Substitutions in a minibinder against Acidovorax protein Atu4866

The starting design is a helical, 84-residue minibinder that sits against strands and loops of its target, protein Atu4866 from Acidovorax. All structures and binding effects described here are computed predictions, not experimental findings.

Target sequence: MFETGRWNVTDPTGKHVGVVEGDEYVRDGEHLLYRIDGNELYSAGPEGRLYGFIEGDLVIAPATSALLLRFVQE

Starting design: MKEELLKLLDENEEFLAGLYKTLSRRKRFSKVIEEVGKKYPGVEGDPEKIKKVIEEAYDRLDEEDQERLYIAVKNFIEEAKANQ

The two are predicted to dock like this:
């Protein structure tokens, strides 16, 4: 779903967090923040922990379903 | 590693409902969790059944995925405690 185009990533309040463009990573500049794997979002890096589940254009917390992030296509 | 997993589950029963839900949604574990869970009606609300399902799922996994399951459980519980 996010493999095409440029997607802005915001927190629940609409504050900019990062961008997805061209690969599976959410980045802030050169800084890798998260890695997309299907409907699962992991923290970036070799010890990537499950951060949340992707439902449509939303990322929700695994246990609580709290909104964590939102994808917004440019 | 199995003994450590079971100890974690026994010591952290208040988090097992959320853990079960999370494991059921992770594609690496969802198939085995669903297959074993069919044997335990009402598992989502029952810590003893959740422990049994996780134990049997662990036993069905190969060594690599057994380690990954243990780490996933440990990480979930750590995060759940940090957010109390």
């Amino acid at each position: 779903m996010f493999e095409t185009g440029r997607w802005n990533v915001t927190d629940p309040t609409g504050k900019h967090v990062g961008v997805v463009e061209g690969d599976e990573y959410v980045r802030d500049g050169e800084h890798l923040l998260y890695r997309i794997d299907g409907n699962e979002l992991y923290s970036a890096g070799p010890e990537g922990r499950l951060y949340g589940f992707i439902e449509g254009d939303l990322v929700i917390a695994p246990a609580t379903s709290a909104l964590l992030l939102r994808f917004v296509q440019e | 590693m199995k003994e450590e997993l079971l100890k974690l589950l026994d010591e952290n029963e208040e988090f097992l409902a959320g853990l079960y839900k999370t494991l059921s949604r992770r594609k690496r574990f969802s198939k085995v969790i669903e297959e074993v869970g069919k044997k335990y009606p009402g598992v989502e609300g029952d810590p003893e059944k959740i422990k049994k399902v996780i134990e049997e799922a662990y036993d069905r996994l190969d060594e690599e995925d057994q380690e990954r399951l243990y780490i996933a459980v440990k990480n979930f519980i750590e995060e759940a405690k940090a957010n109390q």

From the binder's helix 2, T22 rests against target F53 and P62, while R25 lies against F53 and forms a salt bridge with E55. In the following loop, binder R26 contacts target Y42, L50 and F53, and binder K27 engages D37 and E40. From helix 5, binder N75, E78 and E79 gather around target R49, and binder F76 meets target A63. Each trial alters the current lead, the best binder so far, and is judged against it.

Trial 1. Does K27N reduce the binder's affinity for the target? Result: Yes, predicted affinity falls sharply. The loop lysine forms a salt bridge with target D37 and a backbone hydrogen bond to E40. Asparagine is shorter and uncharged, so it probably cannot replace the charge pairing, and no reliable binding arrangement emerges.

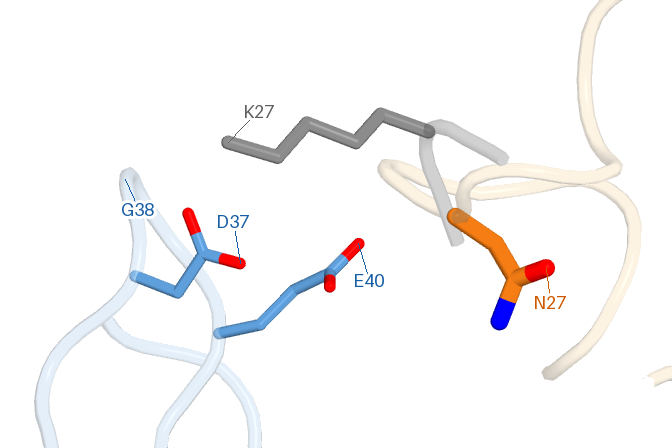
K27N laid onto the earlier design's pose, with the old side chain gray, the new one orange, and target D37, G38 and E40 blue. The close-ups each come from a single predicted structure, whose polar contacts are dashed; the text follows the consensus of the predictions, so the two can differ.

Trial 2. Is K27Y deleterious to binding? Result: Yes, it is predicted to be highly deleterious. Tyrosine offers more bulk than asparagine, yet the binder's placement is again uncertain. Both substitutions remove the positive charge, suggesting that this acidic patch of the target needs it.

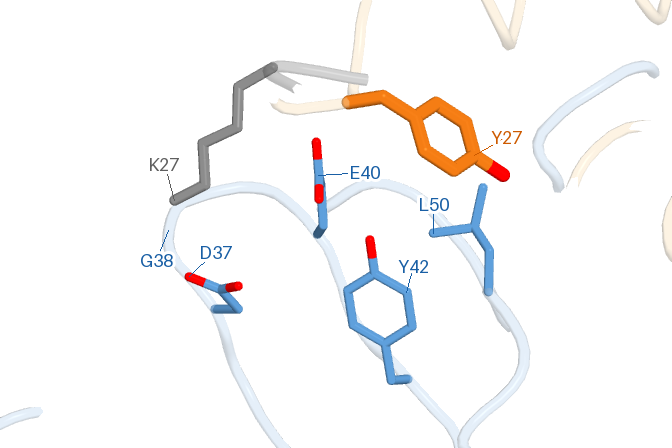
K27Y laid onto the earlier design's pose, near target D37, E40, Y42 and L50.

Trial 3. Is binding preserved in the R26N variant? Result: No, modelled binding is greatly reduced. The loop arginine hydrogen-bonds to target Y42 and lies across L50 and F53. Asparagine may be too short and polar to cover that hydrophobic surface, and the variant finds no convincing fit.

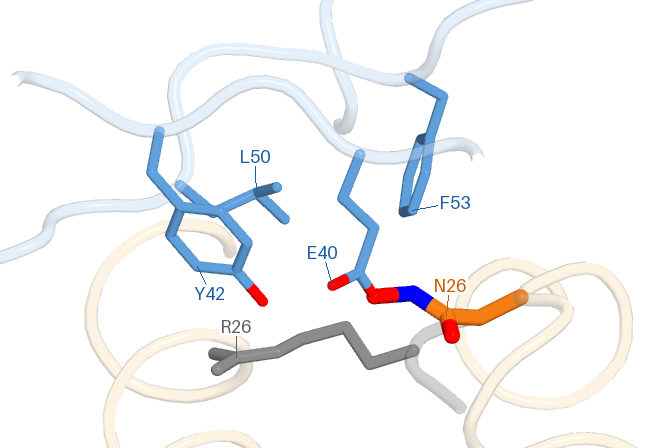
R26N with target E40, Y42, L50 and F53.

Trial 4. Does G18F push affinity up or down? Result: Far down, by prediction. This helix 2 glycine only grazes target A63. With phenylalanine, the complex cannot be modelled with confidence, perhaps because there is too little room for a ring.

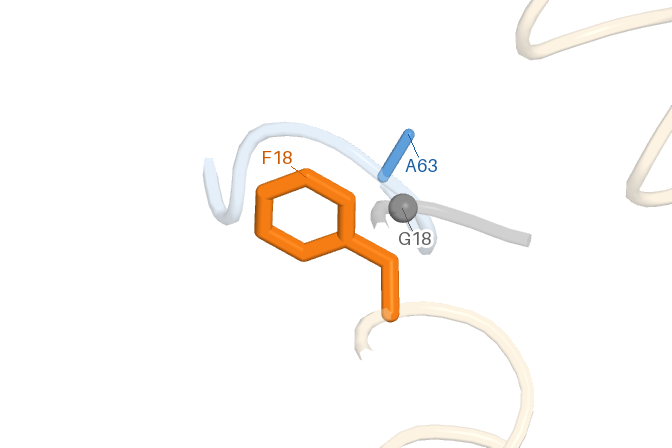
G18F beside target A63.

Trial 5. Assume R26M is introduced. Is binding predicted to drop? Result: No, it is predicted to rise, and R26M joins the current lead. Methionine gives up the hydrogen bond to target Y42 but stays against L50 and F53. That bond thus appears dispensable, and a flexible, uncharged chain probably suits these hydrophobic neighbors better than arginine does.

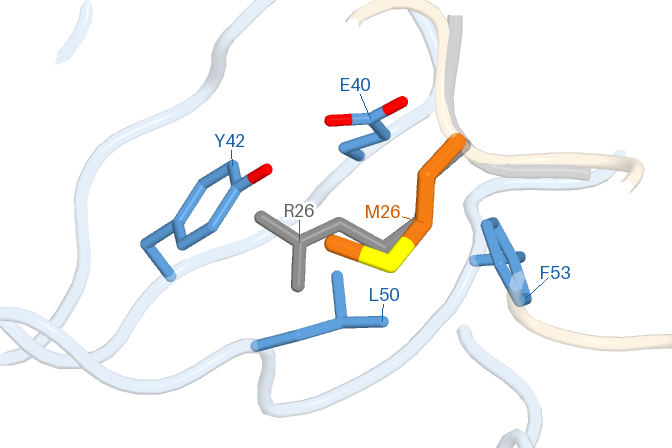
R26M with target E40, Y42, L50 and F53.

Trial 6. Does F76H reduce affinity? Result: No, computed affinity seems steady. The helix 5 phenylalanine rests on target A63, whereas the smaller, more polar histidine just brushes it. That contact seems to matter little in this design, and the current lead keeps F76.

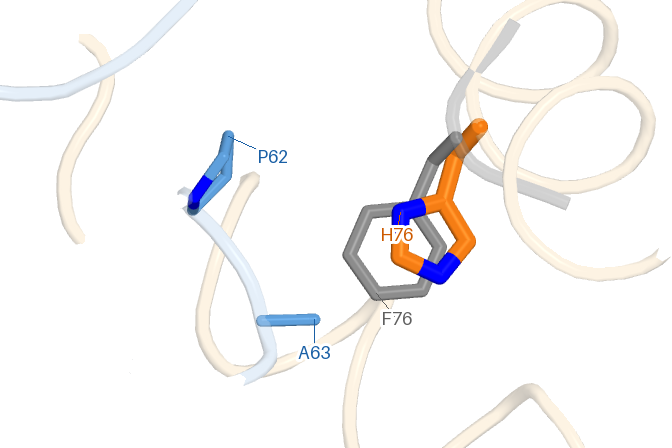
F76H beside target P62 and A63.

Trial 7. Is A17P deleterious to binding? Result: No, it is predicted to be advantageous and is carried forward. Neither residue at this helix 2 position keeps contact with the target. Elsewhere, binder F76 gains contact with target P62 and binder N83 with target T64, while binder T22 leaves P62. Proline restricts the backbone and often disrupts helices; here it may adjust how the binder sits, though the cause is uncertain.

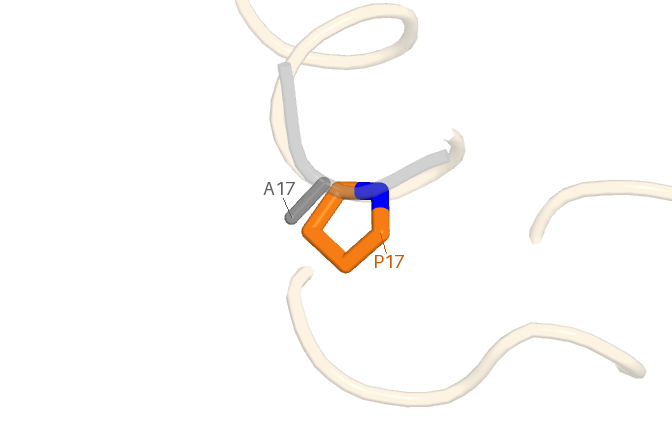
A17P, with no target residue close enough to be drawn.

Trial 8. Is binding preserved when F76H is made in the lead carrying A17P? Result: No, predicted binding is reduced. F76 now touches both P62 and A63 of the target, and histidine retains only A63. Binder N83 also loses target T64, while binder T22 returns to P62. Histidine seems to undo the rearrangement that came with A17P, showing how a substitution tolerated in one design can be costly in the next.

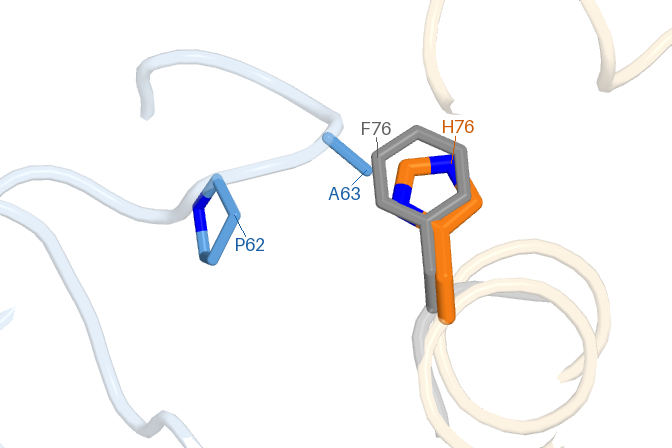
F76H with target P62 and A63.

Trial 9. Which way does A80L move affinity? Result: Down, according to the prediction. Alanine in helix 5 scarcely reaches target A63, while leucine sits against it. The added contact does not explain the loss, although a branched side chain might fit awkwardly here.

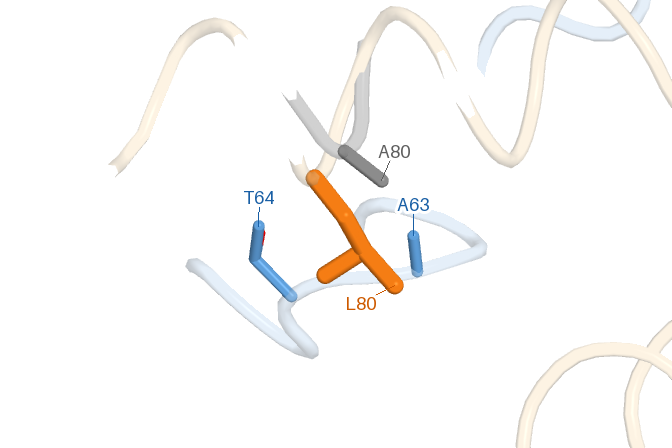
A80L near target A63 and T64.

Trial 10. Suppose M26F is introduced. Is binding predicted to drop? Result: Yes, it is predicted to drop steeply. Methionine lies against target L50 and F53, but with phenylalanine the binder has no dependable placement. Hydrophobicity alone seems insufficient, and a rigid ring may not adapt to the surface as methionine can.

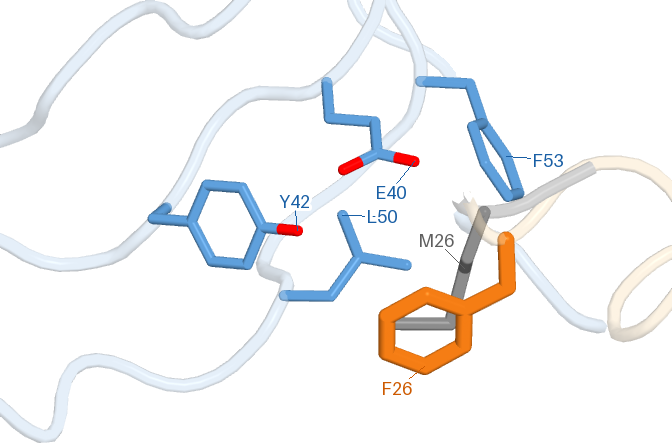
M26F with target E40, Y42, L50 and F53.

Trial 11. Does F76L reduce affinity? Result: Yes, modelled affinity decreases. Leucine keeps neither of the ring's contacts with target P62 and A63. As with histidine in trial 8, binder N83 loses target T64 and binder T22 regains P62. Leucine probably lacks the reach and flat face to cover this target loop.

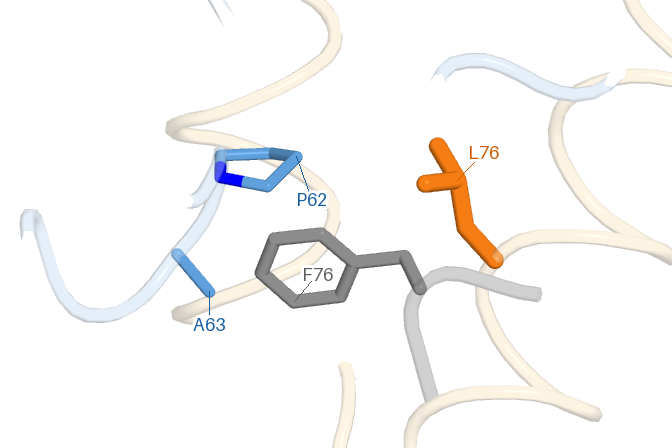
F76L beside target P62 and A63.

Trial 12. Is F76I deleterious to binding? Result: Yes, the predicted loss is large. Isoleucine loses target P62, which binder T22 again contacts, and only skims A63. Its branching near the backbone is also less favorable in a helix, which may add to the cost of removing the ring.

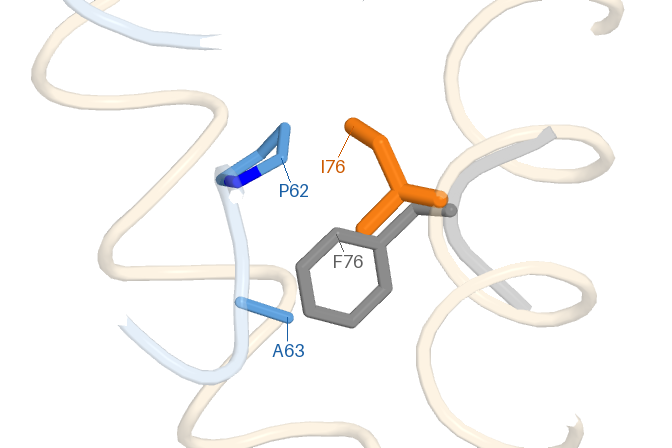
F76I beside target P62 and A63.

Trial 13. Is binding preserved in the R25W variant? Result: No, it is expected to be much weaker. This helix 2 arginine both leans on target F53 and pairs with E55. Tryptophan is bulky and cannot form the salt bridge, and either feature could explain why no trustworthy complex emerges.

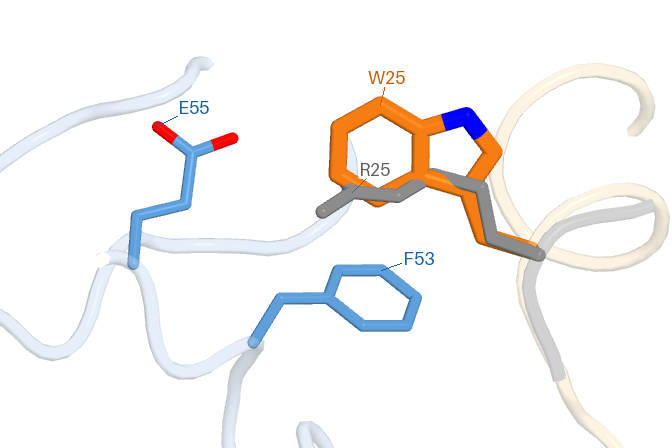
R25W with target F53 and E55.

Trial 14. Does E79L push affinity up or down? Result: Computed affinity goes down. In the current lead, this helix 5 glutamate no longer pairs with target R49 and only lightly touches P62. Leucine makes no lasting target contact, while binder T22 regains P62. These small changes do not clearly explain the loss.

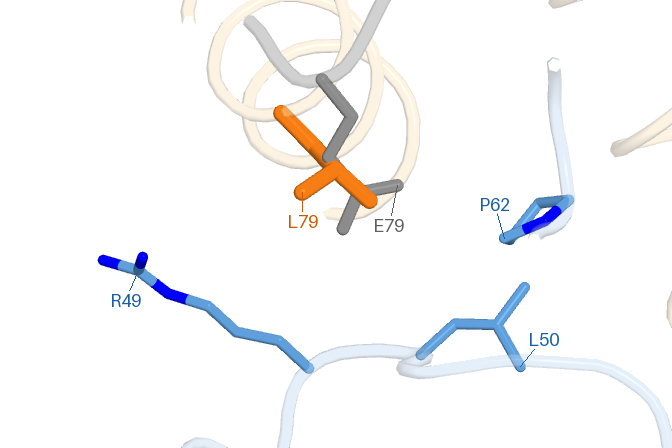
E79L near target R49, L50 and P62.

Trial 15. Assume M26Y is introduced. Is binding predicted to drop? Result: Yes, a large drop is predicted. Tyrosine keeps methionine's contact with target L50 but loses F53. Together with M26F, this suggests that aromatic rings fit the site poorly.

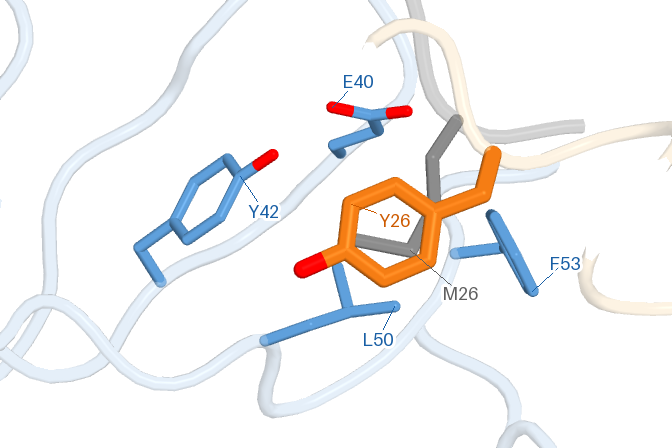
M26Y with target E40, Y42, L50 and F53.

Trial 16. Does R25K reduce affinity? Result: No, predicted affinity stays about level. Lysine preserves both the contact with target F53 and the salt bridge to E55, so either long, positive side chain appears to serve. The current lead retains R25.

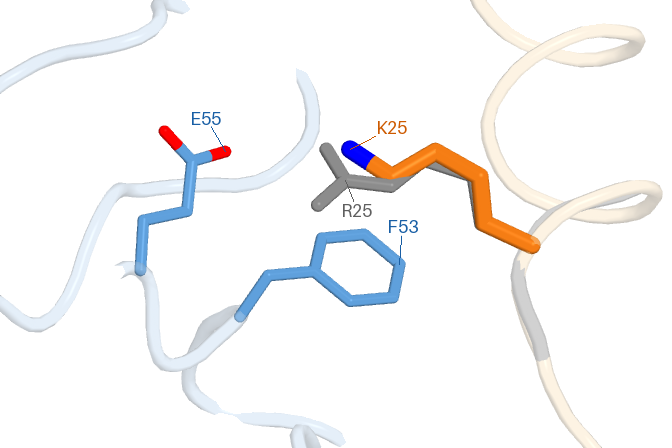
R25K with target F53 and E55.

Trial 17. Is N75D deleterious to binding? Result: No, it improves predicted binding and enters the current lead. The helix 5 asparagine by now simply rests against target R49, whereas the similarly sized aspartate forms a salt bridge with it. Binder I71 also gains contact with R49, and binder E79 with target A61. The new charge pair probably helps seat the helix.

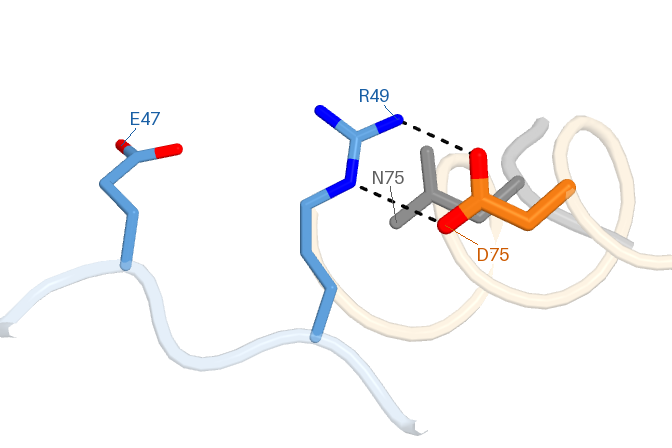
N75D near target E47 and R49.

Trial 18. Is binding preserved in the A80M variant? Result: Yes, modelled binding is essentially preserved, and the current lead keeps A80. Methionine makes fuller contact with target A63 than alanine does, and binder T22 gains a hydrogen bond to the backbone of target P62. As with A80L, more contact here brings no predicted benefit.

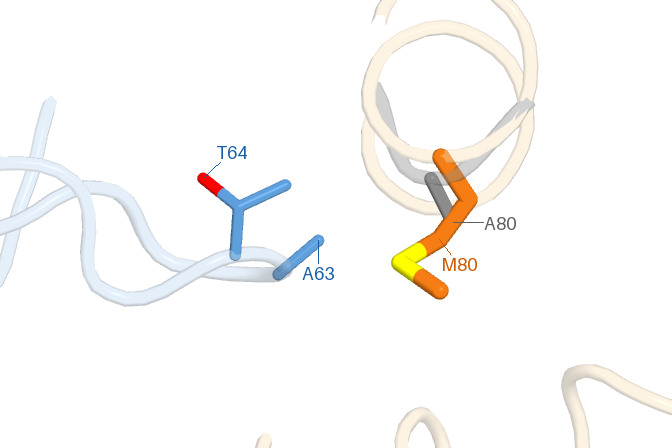
A80M near target A63 and T64.

The best design overall is A17P+R26M+N75D, which is predicted to bind far better than the starting design.

Final design: MKEELLKLLDENEEFLPGLYKTLSRMKRFSKVIEEVGKKYPGVEGDPEKIKKVIEEAYDRLDEEDQERLYIAVKDFIEEAKANQ

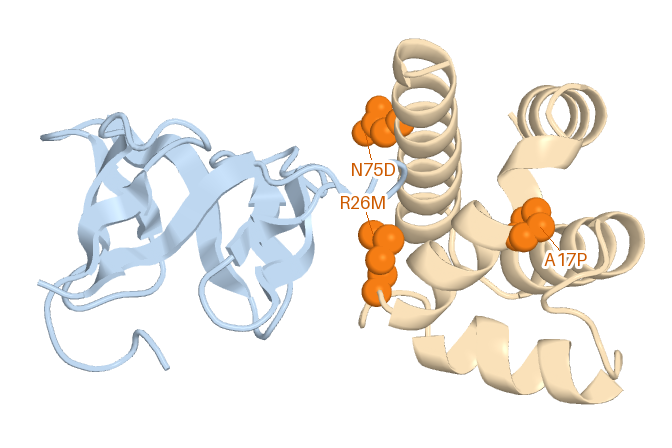
The whole final complex, with the target pale blue, the binder pale orange and the side chains of A17P+R26M+N75D as orange spheres.

What does this target want from a binder? The predictions favor a flexible hydrophobic residue between two positive ones: arginine or lysine at binder position 25 for target F53 and E55, methionine at 26 for L50 and F53, and lysine at 27 for D37. Nearby, binder T22 also rests on F53, and proline is favored at 17, apparently through an indirect effect.

Along helix 5, the predictions favor aspartate at 75 opposite target R49, phenylalanine at 76 over P62 and A63, and glutamate at 79. In the final complex, binder E79 lies along the target loop from A61 to T64, hydrogen-bonding to the backbone of A63 and T64 and to the T64 side chain. Binder I71 and N83 extend this face to target R49 and T64, respectively. Binder E67 sits near the like-charged target E47, a possible repulsion that remains untested.

The predictions argue against removing the positive charge at 25 or 27, placing asparagine or an aromatic ring at 26, and introducing phenylalanine at 18 or leucine at 79. With P17 present, they also disfavor histidine, leucine and especially isoleucine at 76. Alanine appears sufficient at 80, where methionine adds nothing to predicted binding and leucine weakens it.